Student: The target is an ArpU family phage transcriptional regulator: MVLFDVSKYEVPDPKSVDIEKTKYNVGVFLSAYLPARSRVGQPREPKVTSSFSLIPPSTANTNQGEAEEILIQNEEAKEEFDYLHNLFEKGFSVIQHPFKPEITTRRKRIFYDRYILGNSIYVTAQRLHISEDLVSQESTKSIIQFASALELLKFR
The starting design is a 65-residue minibinder: SPYEALYQRLKQTDNPDAREALKDLYELYLKVRASDDDVHKYDEEIAEALKKAREALEVLAALEQ

Predicted complex (target, then binder):
């Protein structure tokens, strides 16, 4: 294809984007992604006490059924996380400034602080030692880029 | 590197409109990279240059079909 792909660096005109509906769509995605990430970090384990205290010796079907159900649930949680995490990485990786990699790094940091950690514009500005205006503008750009990659943009 | 990819594309492009748009984009890249100015100063200029380059390359692709 083309050696230089302009579309990789072109962002939608902010004036054409319904930023509030776009933020809502990204919020819906994150409301699925963040709990899925948490569930994979704390997988369920079979309860040993429950198996020993409630089940007579040699009742293997009951113990095997509960353990098998837990393993299936953990695998389903991992599959859901893997799918959502691929989408997250796709969106996060396109957050960039086309010409200045130091701005790319800062924009990604602002996005993470604002939308993954849930910090306000004020708190993010304090934590990163930058102005609230810079946080606000870069937050908007990062959301538009993230949403564009995941086809979550809404236009006016 | 988008700088090197852009330069290689410019060298390969003979169409005058596409070449002009790519050259303008390349010169803007150099200007912005050299600048210590406010990060937002060039936002509109970058967006317009990218749009012009995309449009010129789309026209060129259609003509070469």
């Amino acid at each position: 294809m083309v050696l230089f792909d302009v579309s990789k660096y072109e962002v939608p005109d902010p004036k054409s984007v319904d930023i509030e509906k776009t933020k809502y769509n990204v919020g819906v995605f994150l409301s699925a992604y963040l709990p899925a990430r948490s569930r994979v970090g704390q997988p369920r384990e079979p309860k040993v006490t429950s198996s020993f205290s409630l089940i007579p010796p040699s009742t293997a079907n009951t113990n095997q059924g509960e353990a098998e159900e837990i393993l299936i649930q953990n695998e389903e949680a991992k599959e859901e996380f893997d799918y959502l995490h691929n989408l997250f990485e796709k969106g996060f990786s396109v957050i960039q400034h086309p010409f200045k990699p130091e701005i790319t790094t800062r924009r990604k940091r602002i996005f993470y602080d604002r939308y993954i950690l849930g910090n306000s514009i004020y708190v993010t500005a304090q934590r990163l030692h930058i102005s609230e205006d810079l946080v606000s503008q870069e937050s908007t750009k990062s959301i538009i880029q993230f949403a564009s990659a995941l086809e979550l943009l809404k236009f006016r | 590197s988008p700088y090197e990819a852009l330069y290689q594309r410019l060298k390969q492009t003979d169409n005058p409109d596409a070449r002009e748009a790519l050259k303008d984009l390349y010169e803007l890249y150099l200007k912005v990279r050299a600048s210590d100015d406010d990060v937002h100063k060039y936002d509109e200029e970058i967006a317009e240059a990218l749009k012009k380059a995309r449009e010129a390359l789309e026209v060129l692709a259609a003509l070469e079909q």
What is the site like?

Tutor: It includes the target's N-terminal stretch, with F4, V6, Y9 and E10, a loop from H97 to K100, and helical residues such as I103, R106, L134, Q137 and K141. All structures and binding outcomes here are computed, not measured. The starting design has no reliable predicted pose.

Student: Then its residues have no contacts to go by. How does V32→E/V39→W/H40→L, in the binder's helix 2 and the following loop, change binding?

Tutor: It erodes predicted binding, so the starting design stays. There is still no dependable pose to explain why.

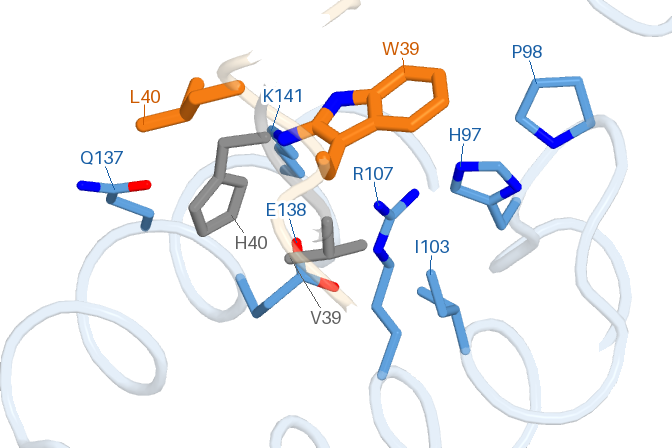
V39→W/H40→L near target H97, I103, Q137 and K141, with old side chains gray, new ones orange and target residues blue. Each close-up shows one of several predicted models, with close polar atoms joined by dashes; some don't hold up in repeat predictions, and the text doesn't count them.

Student: Does V39→G alone, in that unplaced loop, strengthen or weaken binding?

Tutor: It is predicted to strengthen it, and becomes the best design so far. A clear pose appears, with the G39 backbone hydrogen bonding to target K141. Lacking a side chain, glycine probably lets the loop bend and fit closely.

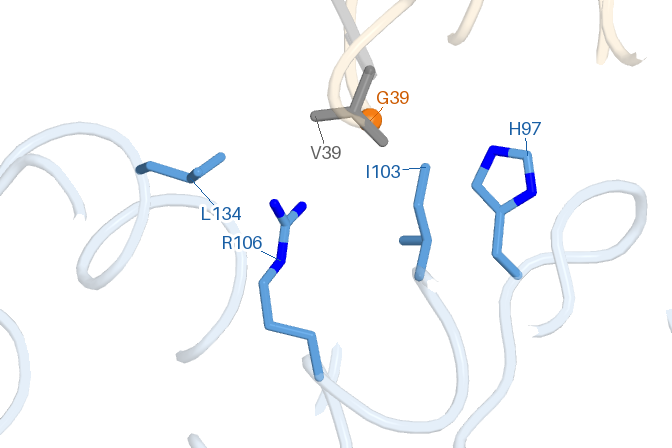
V39→G with target H97, I103, R106 and L134.

Student: The binder's loop residue D36 only grazes target K100. How would you categorise D36→Y?

Tutor: Strongly affinity-reducing, by prediction. The pose becomes uncertain. So faint a contact doesn't explain that, though aspartate may help shape the loop.

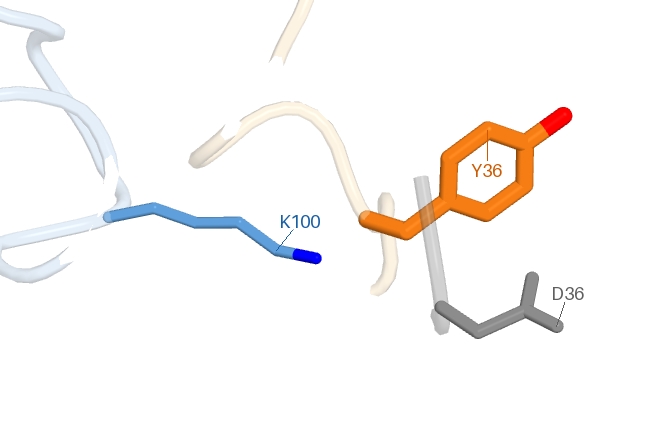
D36→Y laid onto the earlier design's pose, beside target K100.

Student: V32, in binder helix 2, rests against target F99. Does V32→A push affinity up or down?

Tutor: Far down, in the model, with no trustworthy pose left. Alanine is probably too short to maintain the hydrophobic packing around that ring.

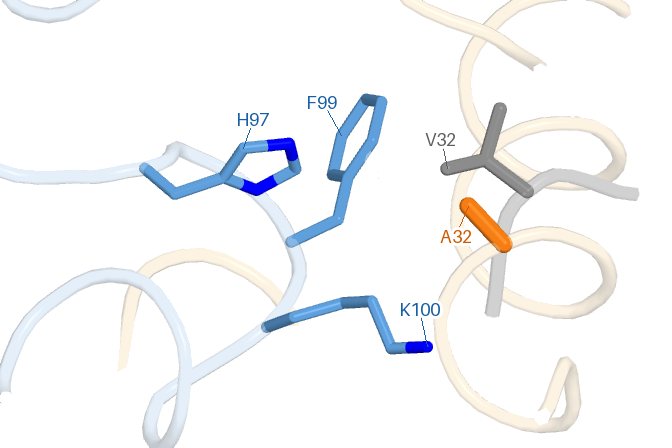
V32→A with target H97, F99 and K100.

Student: D43, in binder helix 3, forms a salt bridge with target K141. Is binding preserved, improved or reduced after D43→F?

Tutor: Predicted binding is greatly reduced, and the binder can't be placed reliably. Phenylalanine cannot pair with lysine's charge as a carboxylate does, which is the likely cost.

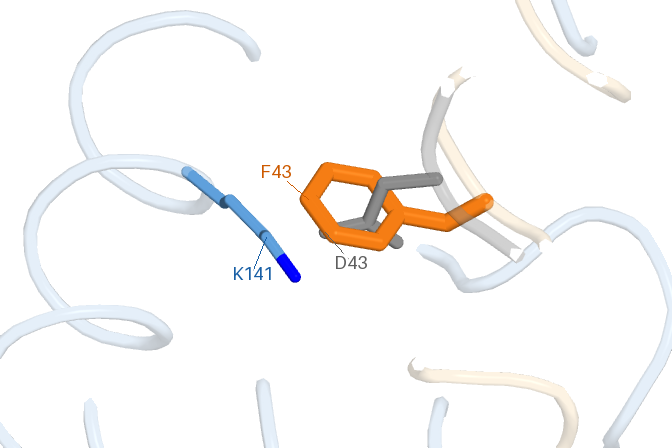
D43→F laid onto the earlier design's pose, beside target K141.

Student: The binder's loop residue H40 lies against target Q137. What does H40→T do?

Tutor: It boosts predicted binding and is carried forward. T40 still touches Q137, while binder D38 trades its salt bridge with target R106 for packing against target L134. The smaller side chain may let the loop settle better.

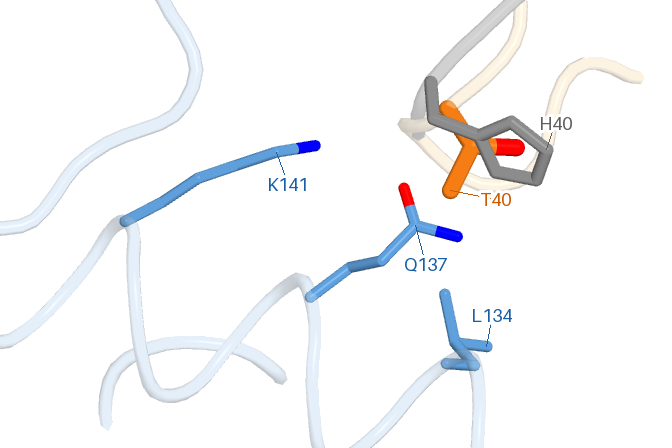
H40→T with target L134, Q137 and K141.

Student: Binder G39 bonds to target K141, while K41 in the binder's loop and L63 in helix 3 have no steady partners. Does G39→I/K41→E/L63→E strengthen or weaken binding?

Tutor: It is predicted to weaken it. I39 meets target H97, K100 and I103, but despite gains elsewhere, binder D37 and D38 lose their backbone hydrogen bonds to target K100 and R106. Bulk at 39 may distort the loop, although no change is isolated here.

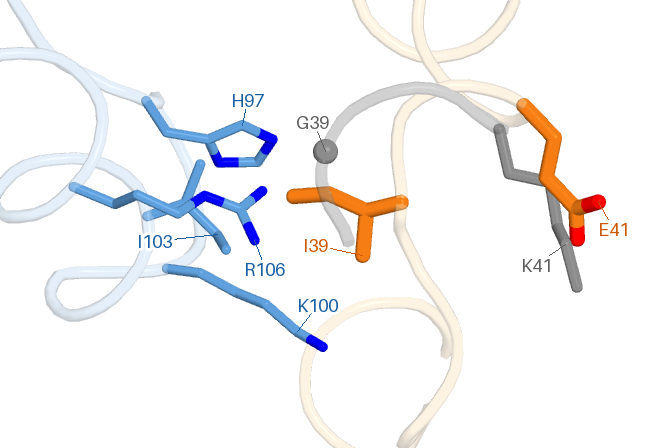
G39→I/K41→E with target H97, K100, I103 and R106.

Student: The backbone of S35, in the binder's loop, hydrogen bonds to target K100. Is S35→W affinity-enhancing, reducing or neutral?

Tutor: Sharply affinity-reducing in the prediction, leaving no convincing pose. Tryptophan may be too large for this close approach.

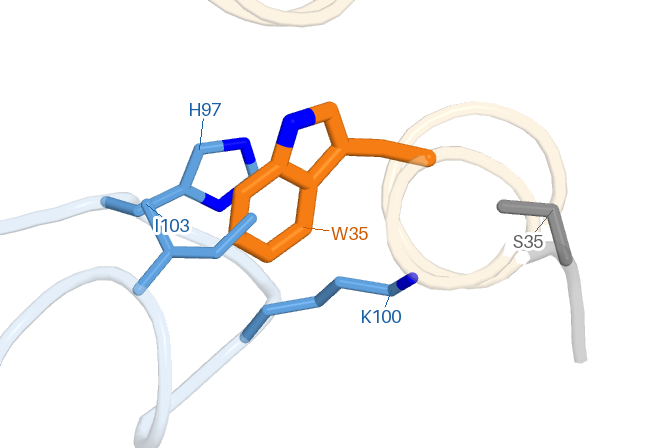
S35→W laid onto the earlier design's pose, near target H97, K100 and I103.

Student: Y3, in binder helix 1, touches target P98 and F99 and hydrogen bonds to the P98 backbone. V59, in helix 3, has no lasting contact. Does Y3→W/V59→A move affinity up or down?

Tutor: Up, as modelled, and both changes are kept. W3 retains those contacts and adds target F4 and Y9, while binder V32 gains a backbone hydrogen bond to target K100. The larger ring plausibly bridges two hydrophobic patches while still donating a hydrogen bond, though A59 could contribute.

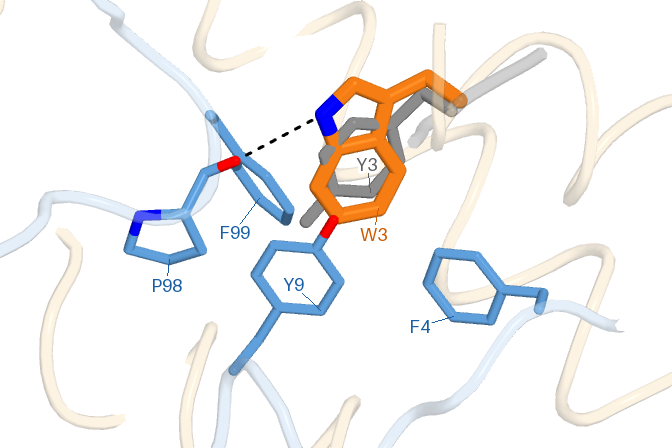
Y3→W with target F4, Y9, P98 and F99.

Student: Binder T40 touches target Q137, and binder D43 pairs with target K141. How does binding fare after T40→Y/D43→E?

Tutor: It is predicted to be greatly reduced. Yet Y40 touches target L134 and Q137, and E43 keeps the salt bridge, so the contacts don't explain the drop.

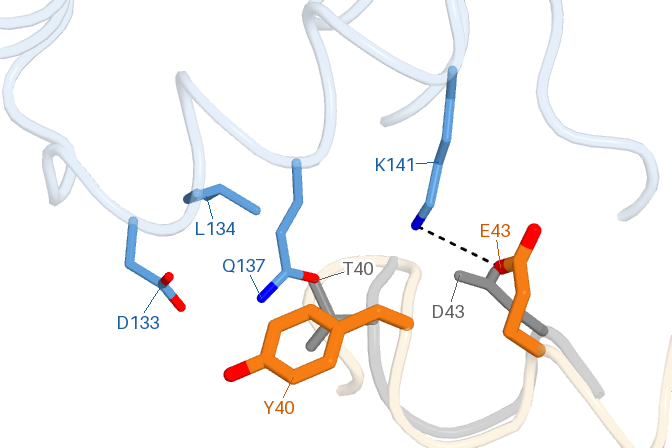
T40→Y/D43→E with target D133, L134, Q137 and K141.

Student: How does D43→E alone, at that same salt bridge, change binding?

Tutor: It leaves predicted binding about as is, so D43 stays. E43 both pairs with and leans against target K141. Either acid seems to serve, which points to tyrosine at 40, perhaps through its bulk, as the previous variant's problem.

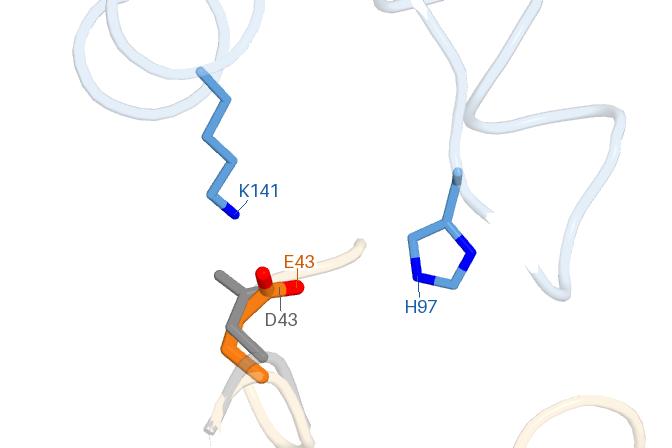
D43→E with target H97 and K141.

Student: R33, in binder helix 2, lies against target F99 and K100. L10 in helix 1 and E64 in helix 3 make no steady contact. Is L10→Y/R33→L/E64→Q expected to strengthen or weaken binding?

Tutor: Expected to strengthen it, and all three are carried forward. L33 only brushes those target residues, and Y10 and Q64 have no steady partners. Binder E44 gains a salt bridge with target K15, and binder L50 and R54 reach target P98 and S7, respectively, while some packing on target F4, V6 and Y9 goes. The binder may shift to favor helix 3, but no single change can be credited.

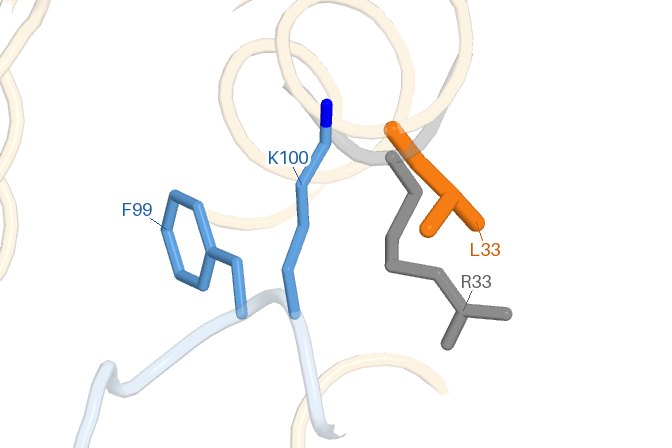
R33→L with target F99 and K100.

Student: Besides L33's light contacts, P2 in binder helix 1 touches target F4, and L50 in helix 3 sits against target V6, Y9, E10 and P98. How would you categorise P2→E/L33→K/L50→V?

Tutor: Affinity-reducing, as computed. E2 makes a salt bridge with target K8 and a hydrogen bond to target Y9, and K33 grazes target K100. But V50 loses target V6 and P98, and binder R54 loses target V6 and S7. The lost packing may outweigh the polar gains.

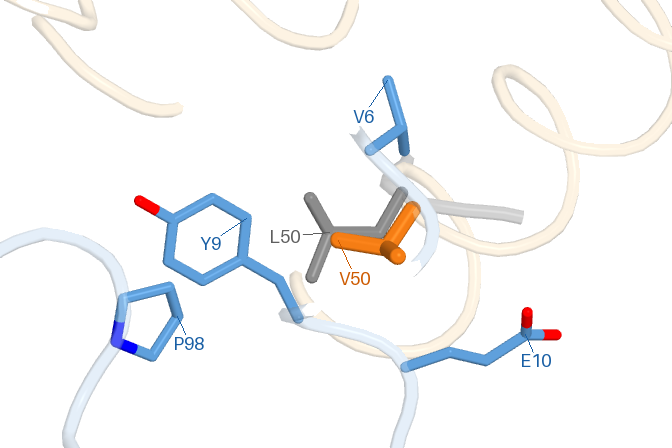
L50→V with target V6, Y9, E10 and P98.

Student: Binder G39 still has its backbone bond to target K141. In your view, does G39→V push affinity up or down?

Tutor: Steeply down, by prediction. V39 touches target K100 and I103, but binder D37 and D38 lose their backbone hydrogen bonds, as in the isoleucine variant, and D38 leaves target L134. This supports the idea that the loop needs glycine to fit.

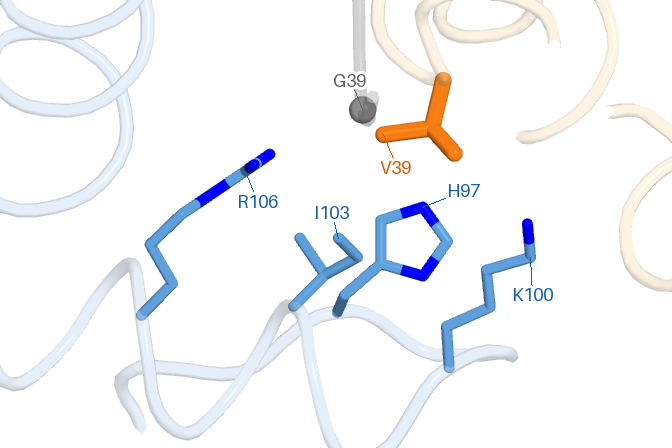
G39→V with target H97, K100, I103 and R106.

Student: Binder D36 skims target K100, and I46 in helix 3 contacts target F99. Does D36→N/I46→L preserve, improve or reduce binding?

Tutor: It greatly reduces modelled binding. N36 has no steady contact and L46 touches target P98 and F99, while binder E44 loses target K15 and binder L50 loses P98. Leucine may nudge helix 3, or the loop may need aspartate at 36.

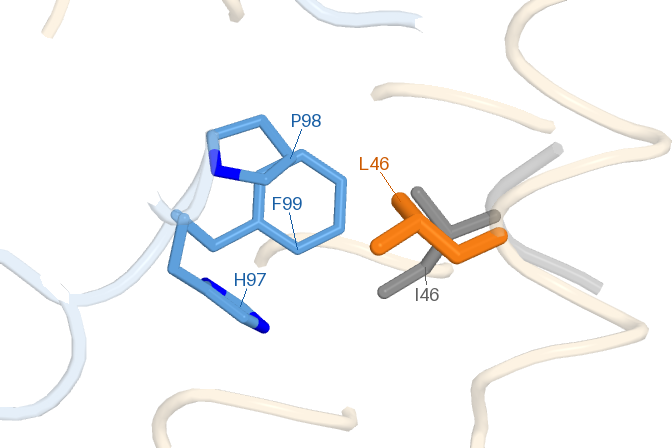
I46→L with target H97, P98 and F99.

Student: The backbone of binder loop residue D37 bonds to target K100. In helix 3, K51 grazes target E10, while R54 forms a salt bridge with E10 and lies along target V6 and S7. What does D37→A/K51→R/R54→I do?

Tutor: It severely erodes predicted binding, and no reliable pose remains. Losing arginine's reach and charge is a plausible cause, though the other changes may share the blame.

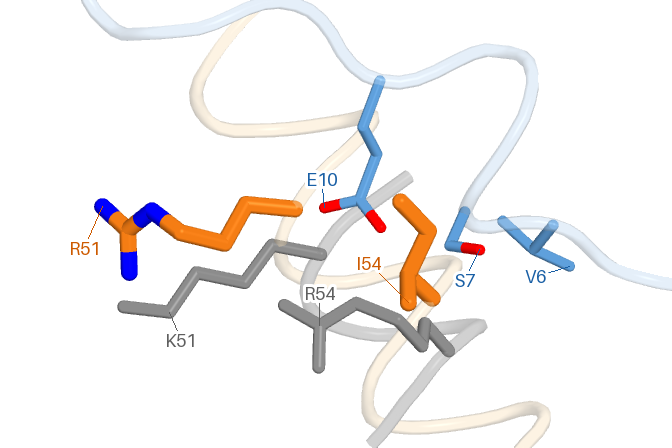
K51→R/R54→I laid onto the earlier design's pose, near target V6, S7 and E10.

Student: Which design is best overall?

Tutor: The one carrying Y3→W/L10→Y/R33→L/V39→G/H40→T/V59→A/E64→Q, which has a confidently modelled interface and far better predicted binding than the start: SPWEALYQRYKQTDNPDAREALKDLYELYLKVLASDDDGTKYDEEIAEALKKAREALEALAALQQ

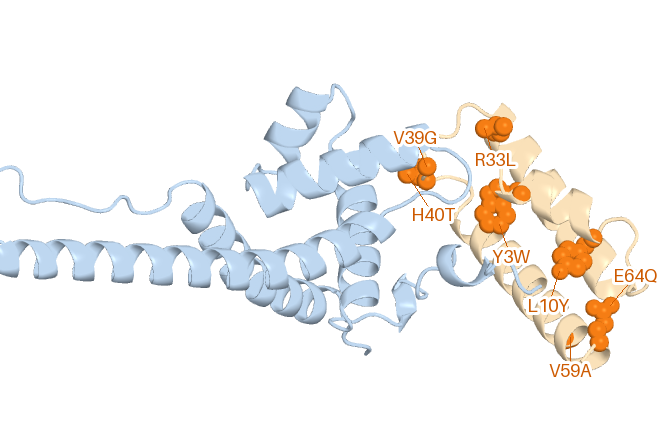
The final complex, with the target pale blue, the binder pale orange and side chains that differ from the start as orange spheres.

Student: So what does this target want from a binder?

Tutor: The predictions favor hydrophobic side chains around target F99, supplied by binder W3, L25, L28, Y29, V32 and I46. Binder W3 and L50 also link target P98 to the target's N-terminal stretch.

They favor a close-fitting binder loop, with glycine at 39, threonine at 40, and backbone hydrogen bonds from S35, D37, D38 and G39 to target K100, R106 and K141. Charges pair up too: either acid at binder 43 with target K141, binder E44 with target K15, and binder R54 with target E10.

They argue against bulk at binder 35, 36, 39 or 40, shrinking V32, removing the acid at 43 and, less certainly, shortening L50 or R54. Extra side-chain contacts seem a poor trade for the loop's backbone bonds.